User: The target is an 8-oxo-dGTP diphosphatase from Ilyobacter, possibly just one domain of it: MIEVTAGIIFKNDKILIAKRPYDKKFGGKWELPGGKLEVGESIEECMKRELKEELNISIRGHEYYISSDHEYDTFKVRIHSFLIRDYIGEVLLIEHEDIHWINPEDYQNYDILAADLPFIKKIIRGEYE

The starting design is a 63-residue minibinder: RPLTPRERLAARLREVRKEVVRAYQAAPSPELRREIAEINRRFAEGDQEAPERAYRELLAKVQ

A model of the two together, with the target as the first chain:
């Protein structure tokens, strides 16, 4: 089981999606930004580290959202998601091929990773706490 | 699958961009931020060779 984090970063009613590097697994698909948990790291530490590294933002306010398990052919991932409405810094393109702020209801206009769809669909239904 | 020429260029650009952003994070400036944004915009618009050259020149200036 590989543990990863995903940030659901809001700018008003829009969320940030990012296009995966073409030379990596699932390259060219869009995702909620985040990454793999490192040894000894909490999921909150992982989320903050990855978003600083990938997007140049420092998280000031977040809420744990939900975790979801996704099965690939040869491995499983557990994805811990966070709702993020308050951060410092300007979002920069660093690790990704592109970034977009989208209305969550427009998610079908993008080839989004299957593992991230449950979070986006739950947001659309207004299911957050 | 094999990467297209544009996808290979994107990978090279990404590596140089990471070094430029690292330098920006160590010494932020509005001017550098604007130059980074402009280069990214040009690549997104389909410019192929100029963005990589621009990032390498910018990196040389900030090192």
């Amino acid at each position: 089981m590989i543990e990863v984090t995903a940030g659901i970063i809001f700018k008003n009613d829009k969320i940030l999606i990012a296009k995966r590097p073409y030379d990596k697994k699932f390259g060219g698909k869009w995702e909620l930004p985040g990454g793999k948990l490192e040894v000894g790291e909490s999921i909150e530490e992982c989320m903050k580290r990855e978003l600083k590294e990938e997007l140049n933002i420092s998280i000031r306010g977040h809420e744990y959202y939900i975790s979801s398990d996704h099965e690939y052919d040869t491995f499983k991932v557990r994805i811990h998601s966070f709702l993020i409405r308050d951060y410092i810094g300007e979002v920069l393109l660093i690790e990704h091929e592109d970034i977009h702020w989208i209305n969550p209801e427009d998610y079908q206009n993008y080839d989004i990773l299957a593992a991230d769809l449950p979070f986006i669909k739950k947001i659309i239904r207004g299911e957050y706490e | 699958r094999p990467l297209t020429p544009r996808e290979r260029l994107a990978a090279r650009l990404r590596e140089v961009r990471k070094e430029v952003v690292r330098a920006y994070q160590a010494a932020p400036s509005p001017e550098l931020r604007r130059e980074i944004a402009e280069i990214n915009r040009r690549f997104a618009e389909g410019d192929q060779e100029a963005p990589e050259r621009a990032y390498r020149e910018l990196l040389a200036k900030v090192q």

Where do they meet?

Reply: Mainly along the target's stretch from Glu90 to His100, where Leu92, Leu93 and Ile94 lie among acidic residues. The target's Pro21, Tyr22, Asp23 and Asn56 complete the site. The binder's first helix supplies most of the contacts, with help from the second. All structures and outcomes here are model predictions, untested by experiment.

User: The first candidate has A10Y, R33K and E45L. The binder's Ala10 rests against target Tyr22, Arg33 forms a salt bridge with target Glu90, and Glu45 has no stable contact. What do these mutations do to affinity?

Reply: They lower it, by prediction, so the start remains the working design. The complex cannot be placed reliably, which leaves no contacts to inspect and no way to single out one mutation.

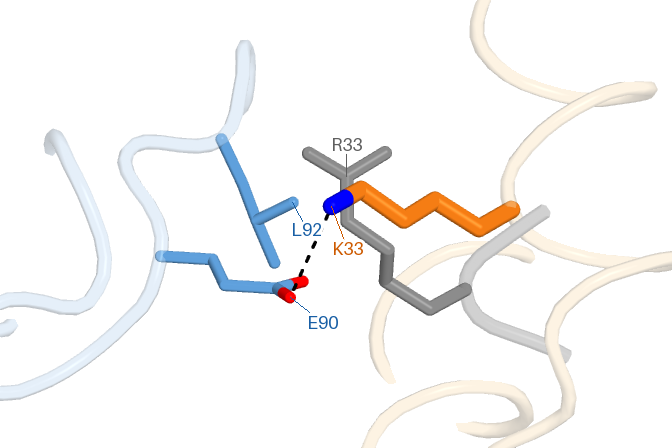
R33K near Glu90 and Leu92, with the old side chain gray, the new one orange and target residues blue. Here and below, any dashes link polar atoms that lie close in one sampled model; the description keeps to bonds found in a majority of the models.

User: In the binder's first helix, Glu7 touches target Tyr22, Lys18 lies against target Ile94 and pairs with Glu95, and Tyr24 sits on target Leu92. Do E7Y, K18Y and Y24H render the binder less effective?

Reply: Yes, less effective in the model, with no dependable pose. Tyrosine cannot reproduce lysine's salt bridge, but either of the other changes could also be responsible.

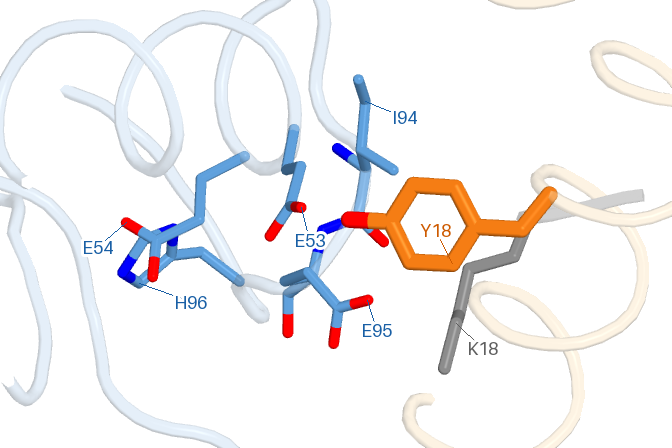
K18Y laid onto the earlier pose, near target Ile94, Glu95 and His96.

User: What would you expect from E7M, A11R and R17K? Besides Glu7 on target Tyr22, these replace Ala11, which grazes target Asp23, and Arg17, which hydrogen-bonds to the target backbone at Leu93, Ile94 and His96.

Reply: Expect much weaker binding. The binder's position becomes uncertain. Losing Arg17's backbone bonds is a plausible cause, though this candidate does not isolate it.

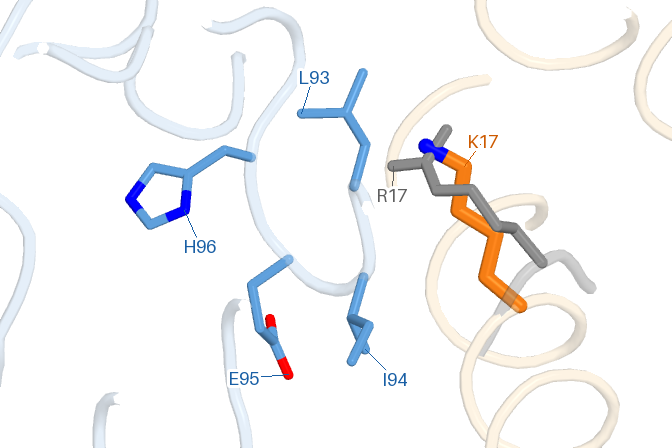
R17K beside the target stretch from Leu93 to His96.

User: R33E reverses the charge of the binder residue paired with target Glu90. What does that do to affinity?

Reply: Nothing meaningful; predicted affinity holds steady, and the working design keeps Arg33. Glu33 still rests on Glu90, without the salt bridge, while the binder's Arg17, Ile36 and Phe43 pick up packing against target Ile94, Leu92 and Leu93, respectively. Either that bridge contributes little or the new packing offsets its loss.

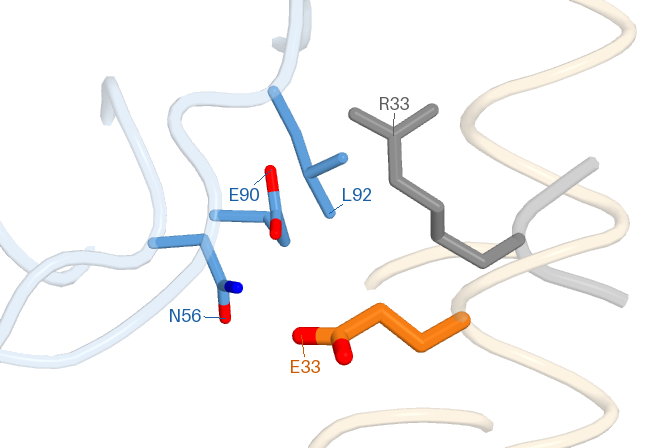
R33E with target Asn56, Glu90 and Leu92.

User: The binder's Arg14 bridges to target Asp23 and Glu97 and touches Pro21 and Glu95. Does R14M, together with E7R at the Tyr22 contact and R17K at the backbone bonds, make the binder less effective?

Reply: Yes, far less effective by prediction, and no trustworthy pose emerges. Methionine cannot form salt bridges and lysine has fewer hydrogen-bond donors than arginine, so both changes may contribute.

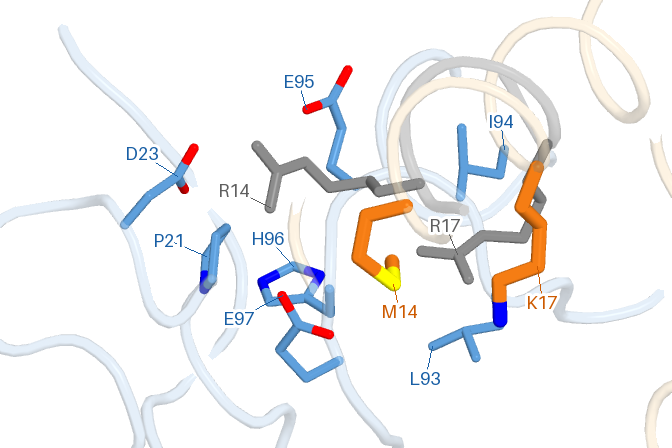
R14M and R17K laid onto the earlier pose, near target Asp23 and Leu93 to Glu97.

User: Arg34, in the binder's second helix, makes no lasting contact with the target. What would you expect from R34A?

Reply: Expect stronger binding, probably, and this becomes the working design. Ala34 makes no lasting contact either, so the interface does not explain the gain.

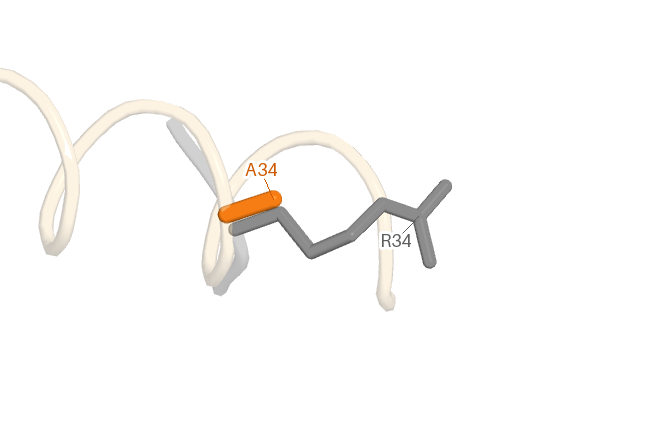
R34A, with no target residue close enough to draw.

User: Next come A11N, R14E and R33Q. The binder's Ala11 skims target Asp23, Arg14 pairs with Asp23 and Glu97, and Arg33 pairs with Glu90 while touching Leu92. What happens to affinity?

Reply: It falls sharply in the prediction, and the model settles on no clear pose. Glu14 would put a negative charge among target carboxylates, making repulsion a reasonable suspect, though three residues change at once.

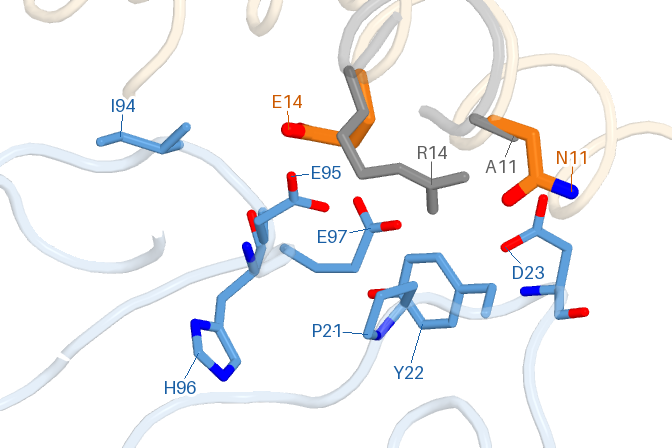
R14E and A11N laid onto the earlier pose, near target Tyr22, Asp23, Glu95 and Glu97.

User: A34R restores the arginine, while A50R and P51A alter the binder's third helix. None of the old residues touches the target consistently. Is this candidate less effective?

Reply: No, it is predicted to be more effective, and all three mutations carry forward. The new residues also lack stable target contacts. Elsewhere, binder Arg6 gains packing and a hydrogen bond with target Tyr22, and binder Glu45 pairs with target Lys19, while binder Leu3 leaves Tyr22 and Arg14 leaves Pro21. Replacing proline might steady the helix, but no mutation can take individual credit. Ala34 is evidently not required.

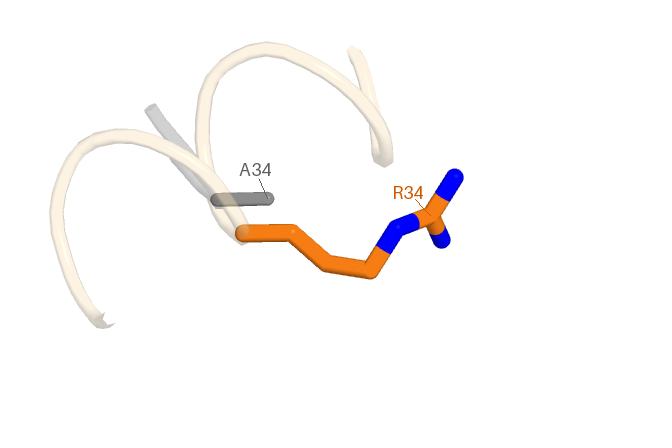
A34R, with no target residue within drawing range.

User: Phe43 ends the binder's second helix and has no steady hold on the target. What would you expect from F43Y?

Reply: Expect weaker binding, likely, so Phe43 stays. Tyr43 hydrogen-bonds to target Glu97, and binder Arg14 regains Pro21. However, the binder loses Arg6's packing on Tyr22, a hydrogen bond from Tyr24 to Glu90, and Glu45's bridge to Lys19. The new bond may come at the price of a poorer fit elsewhere.

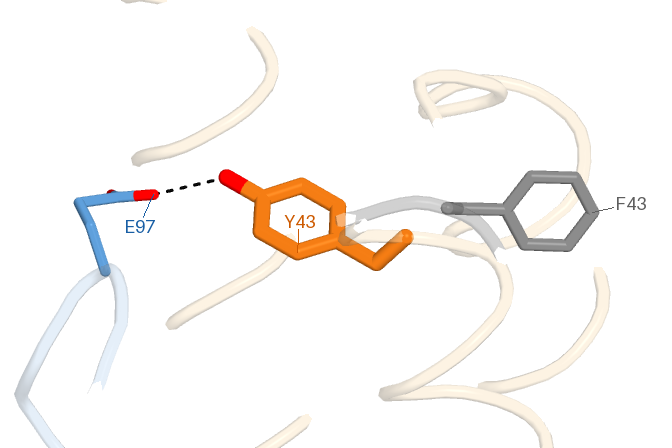
F43Y beside target Glu97.

User: The binder's Arg14 bridges to target Asp23 and Glu97 and touches Glu95, but also lies near the positive target Lys24. What does R14L alone do to affinity?

Reply: It greatly lowers predicted affinity, and the pose becomes unreliable. This isolates position 14: its charge pairing with the acidic patch appears to outweigh any repulsion from Lys24. That also fits the methionine and glutamate candidates.

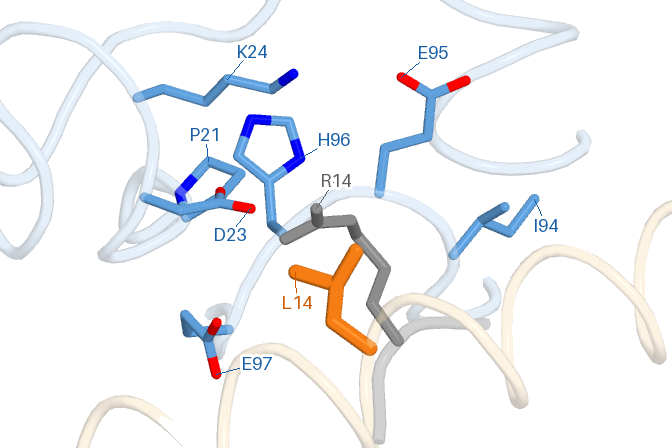
R14L among target residues including Asp23, Lys24, Glu95 and Glu97.

User: Binder Ala10 rests on target Tyr22, while Ala37 in the second helix and Ala44 in the following loop make no stable contact. Do A10S, A37Y and A44I leave the binder less effective?

Reply: No, more effective in the model, and this becomes the working design. Ser10 keeps the Tyr22 contact and adds a hydrogen bond to target Glu97. Ile44 reaches target Leu93 and Asp98, while Tyr37 has no steady contact in this structure. The binder gives up Lys18's packing on Ile94, Tyr24's bond to Glu90 and Arg33's packing on Leu92. The added hydrogen bond and nonpolar packing could both help, but their shares cannot be separated.

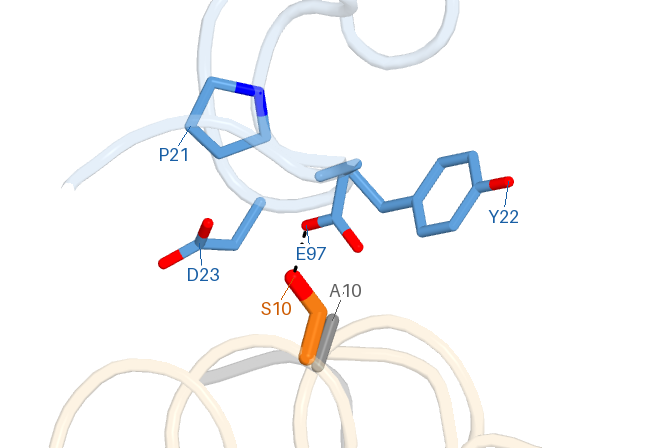
A10S with target Pro21, Tyr22, Asp23 and Glu97.

User: Binder Lys18 now lies against target Glu95 and forms a salt bridge with it. What would you expect from K18Q?

Reply: Expect much weaker binding, so the lysine stays. Gln18 touches target Ile94 but loses Glu95. A neutral polar side chain apparently cannot replace the positive charge, consistent with the earlier candidate containing K18Y.

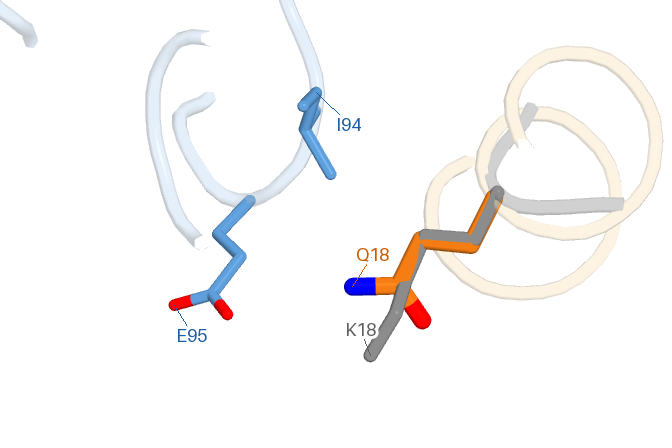
K18Q beside target Ile94 and Glu95.

User: What does R17K do by itself? Binder Arg17 still lies on target Leu93 and bonds to the backbone at Leu93, Ile94 and His96.

Reply: It lowers predicted affinity by a large margin. Lys17 retains only the bond to His96. Since the charge is preserved, the likely issue is geometry: arginine's broad guanidinium group can reach several backbone carbonyls at once, which lysine's single amine matches poorly. This could account for both earlier candidates containing R17K.

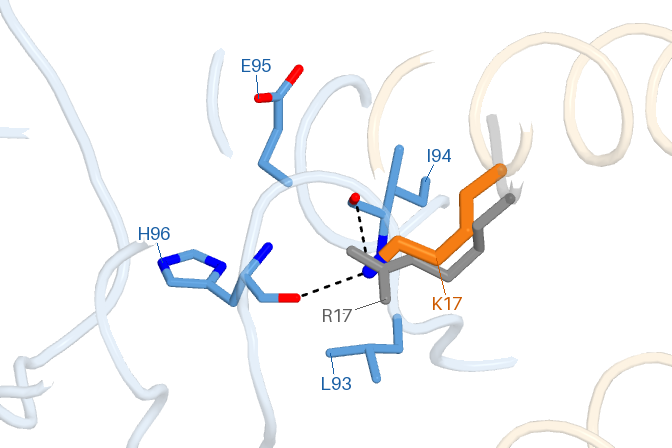
R17K against target Leu93, Ile94, Glu95 and His96.

User: Binder Arg6 touches target Tyr22, Arg14 pairs with target Asp23, and Gln25 hydrogen-bonds to target Asn56. Do R6Y, R14Y and Q25E render the binder less effective?

Reply: Yes, far less effective in the prediction, with no credible pose. Removing Arg14 may be enough, given R14L, so this says little about positions 6 and 25.

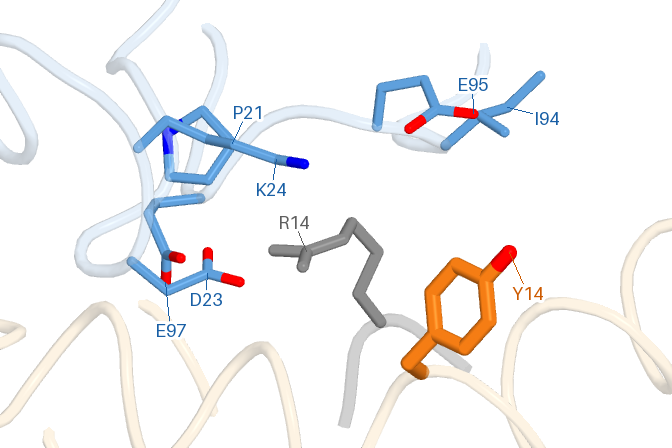
R14Y laid onto the earlier pose, near target Asp23, Lys24, Glu95 and Glu97.

User: Binder Arg33 still packs against target Glu90 and forms its salt bridge. What would you expect from R33L?

Reply: Expect stronger binding, probably, and Leu33 joins the working design. It keeps the packing on Glu90 without the bridge, and binder Arg14 recovers its pairing with target Glu97. Together with R33E, this suggests that position 33 needs no positive charge, and that packing may matter more there.

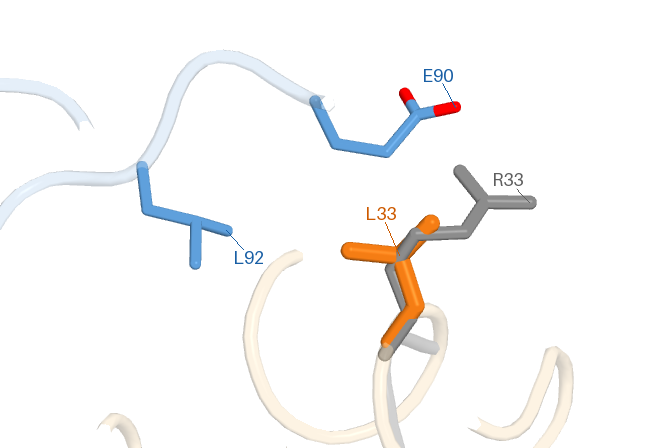
R33L beside target Glu90 and Leu92.

User: Gln48, in the binder's third helix, hydrogen-bonds to target Glu97. What does Q48R do to affinity?

Reply: Nothing meaningful in the model, so Gln48 stays. Arg48 bridges to Glu97 and touches target Tyr22, but binder Arg14 loses its own bridge to Glu97. The arginines may be competing for one partner.

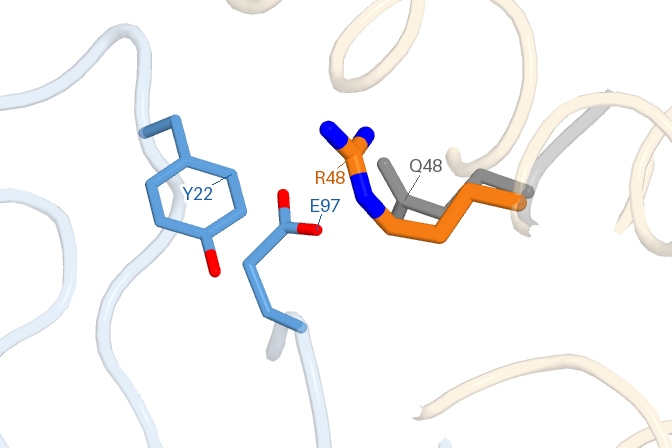
Q48R with target Tyr22 and Glu97.

User: Glu45, in a binder loop, sits close to target Asp98, another negative charge. Does E45F make the binder less effective?

Reply: Yes, less effective by prediction, and Glu45 is retained. Phe45 packs against Asp98, but binder Ile44 loses its contact there and Arg14 loses its bridge to Glu97. A large nonpolar residue may disturb more than it gains by removing the repulsion. The earlier candidate containing E45L also fared worse, though it had other mutations.

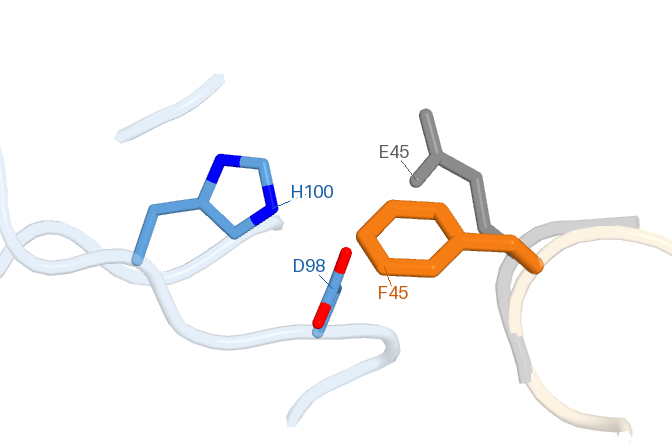
E45F near target Asp98 and His100.

User: Which design comes out best overall?

Reply: The working design reached with R33L: RPLTPRERLSARLREVRKEVVRAYQAAPSPELLREIYEINRRFIEGDQERAERAYRELLAKVQ

It carries A10S, R33L, A37Y, A44I, A50R and P51A. Its predicted binding is far better than the start's, and its interface is modelled with confidence. In this structure, binder Tyr37 hydrogen-bonds to target Glu90 and the Val91 backbone, and packs on Leu92.

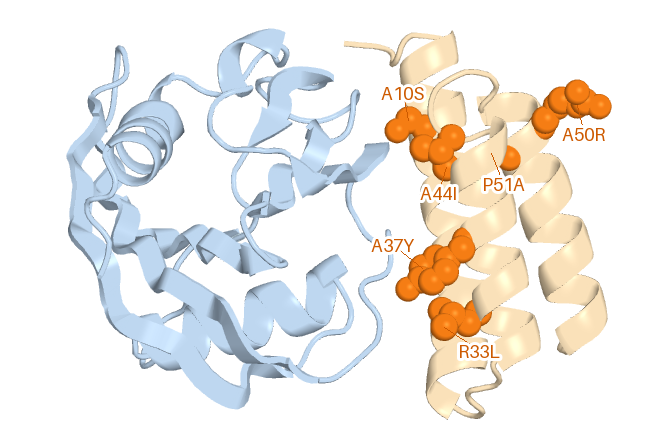
The final complex, with the target pale blue, the binder pale orange and side chains that differ from the start as orange spheres.

User: So what does this target want from a binder?

Reply: The predictions most clearly favor three positive residues on the binder's first helix: Arg14 facing target Asp23 and Glu97, Arg17 bonding to the backbone at Leu93, Ile94 and His96, and Lys18 pairing with Glu95.

Around these, they favor nonpolar packing, with binder Leu33 against target Glu90 and binder Val21, Tyr24, Tyr37 and Ile44 covering target Leu92 to Ile94. Binder Ser10 and Gln48 supply neutral hydrogen bonds to Glu97. Of these surrounding residues, only Leu33 shows a predicted gain in isolation.

The predictions argue against removing the charge at binder positions 14 or 18, substituting lysine at 17, or placing tyrosine at 43 or phenylalanine at 45. An extra arginine at 48 brings no predicted benefit, so a new contact is best judged alongside the ones it displaces.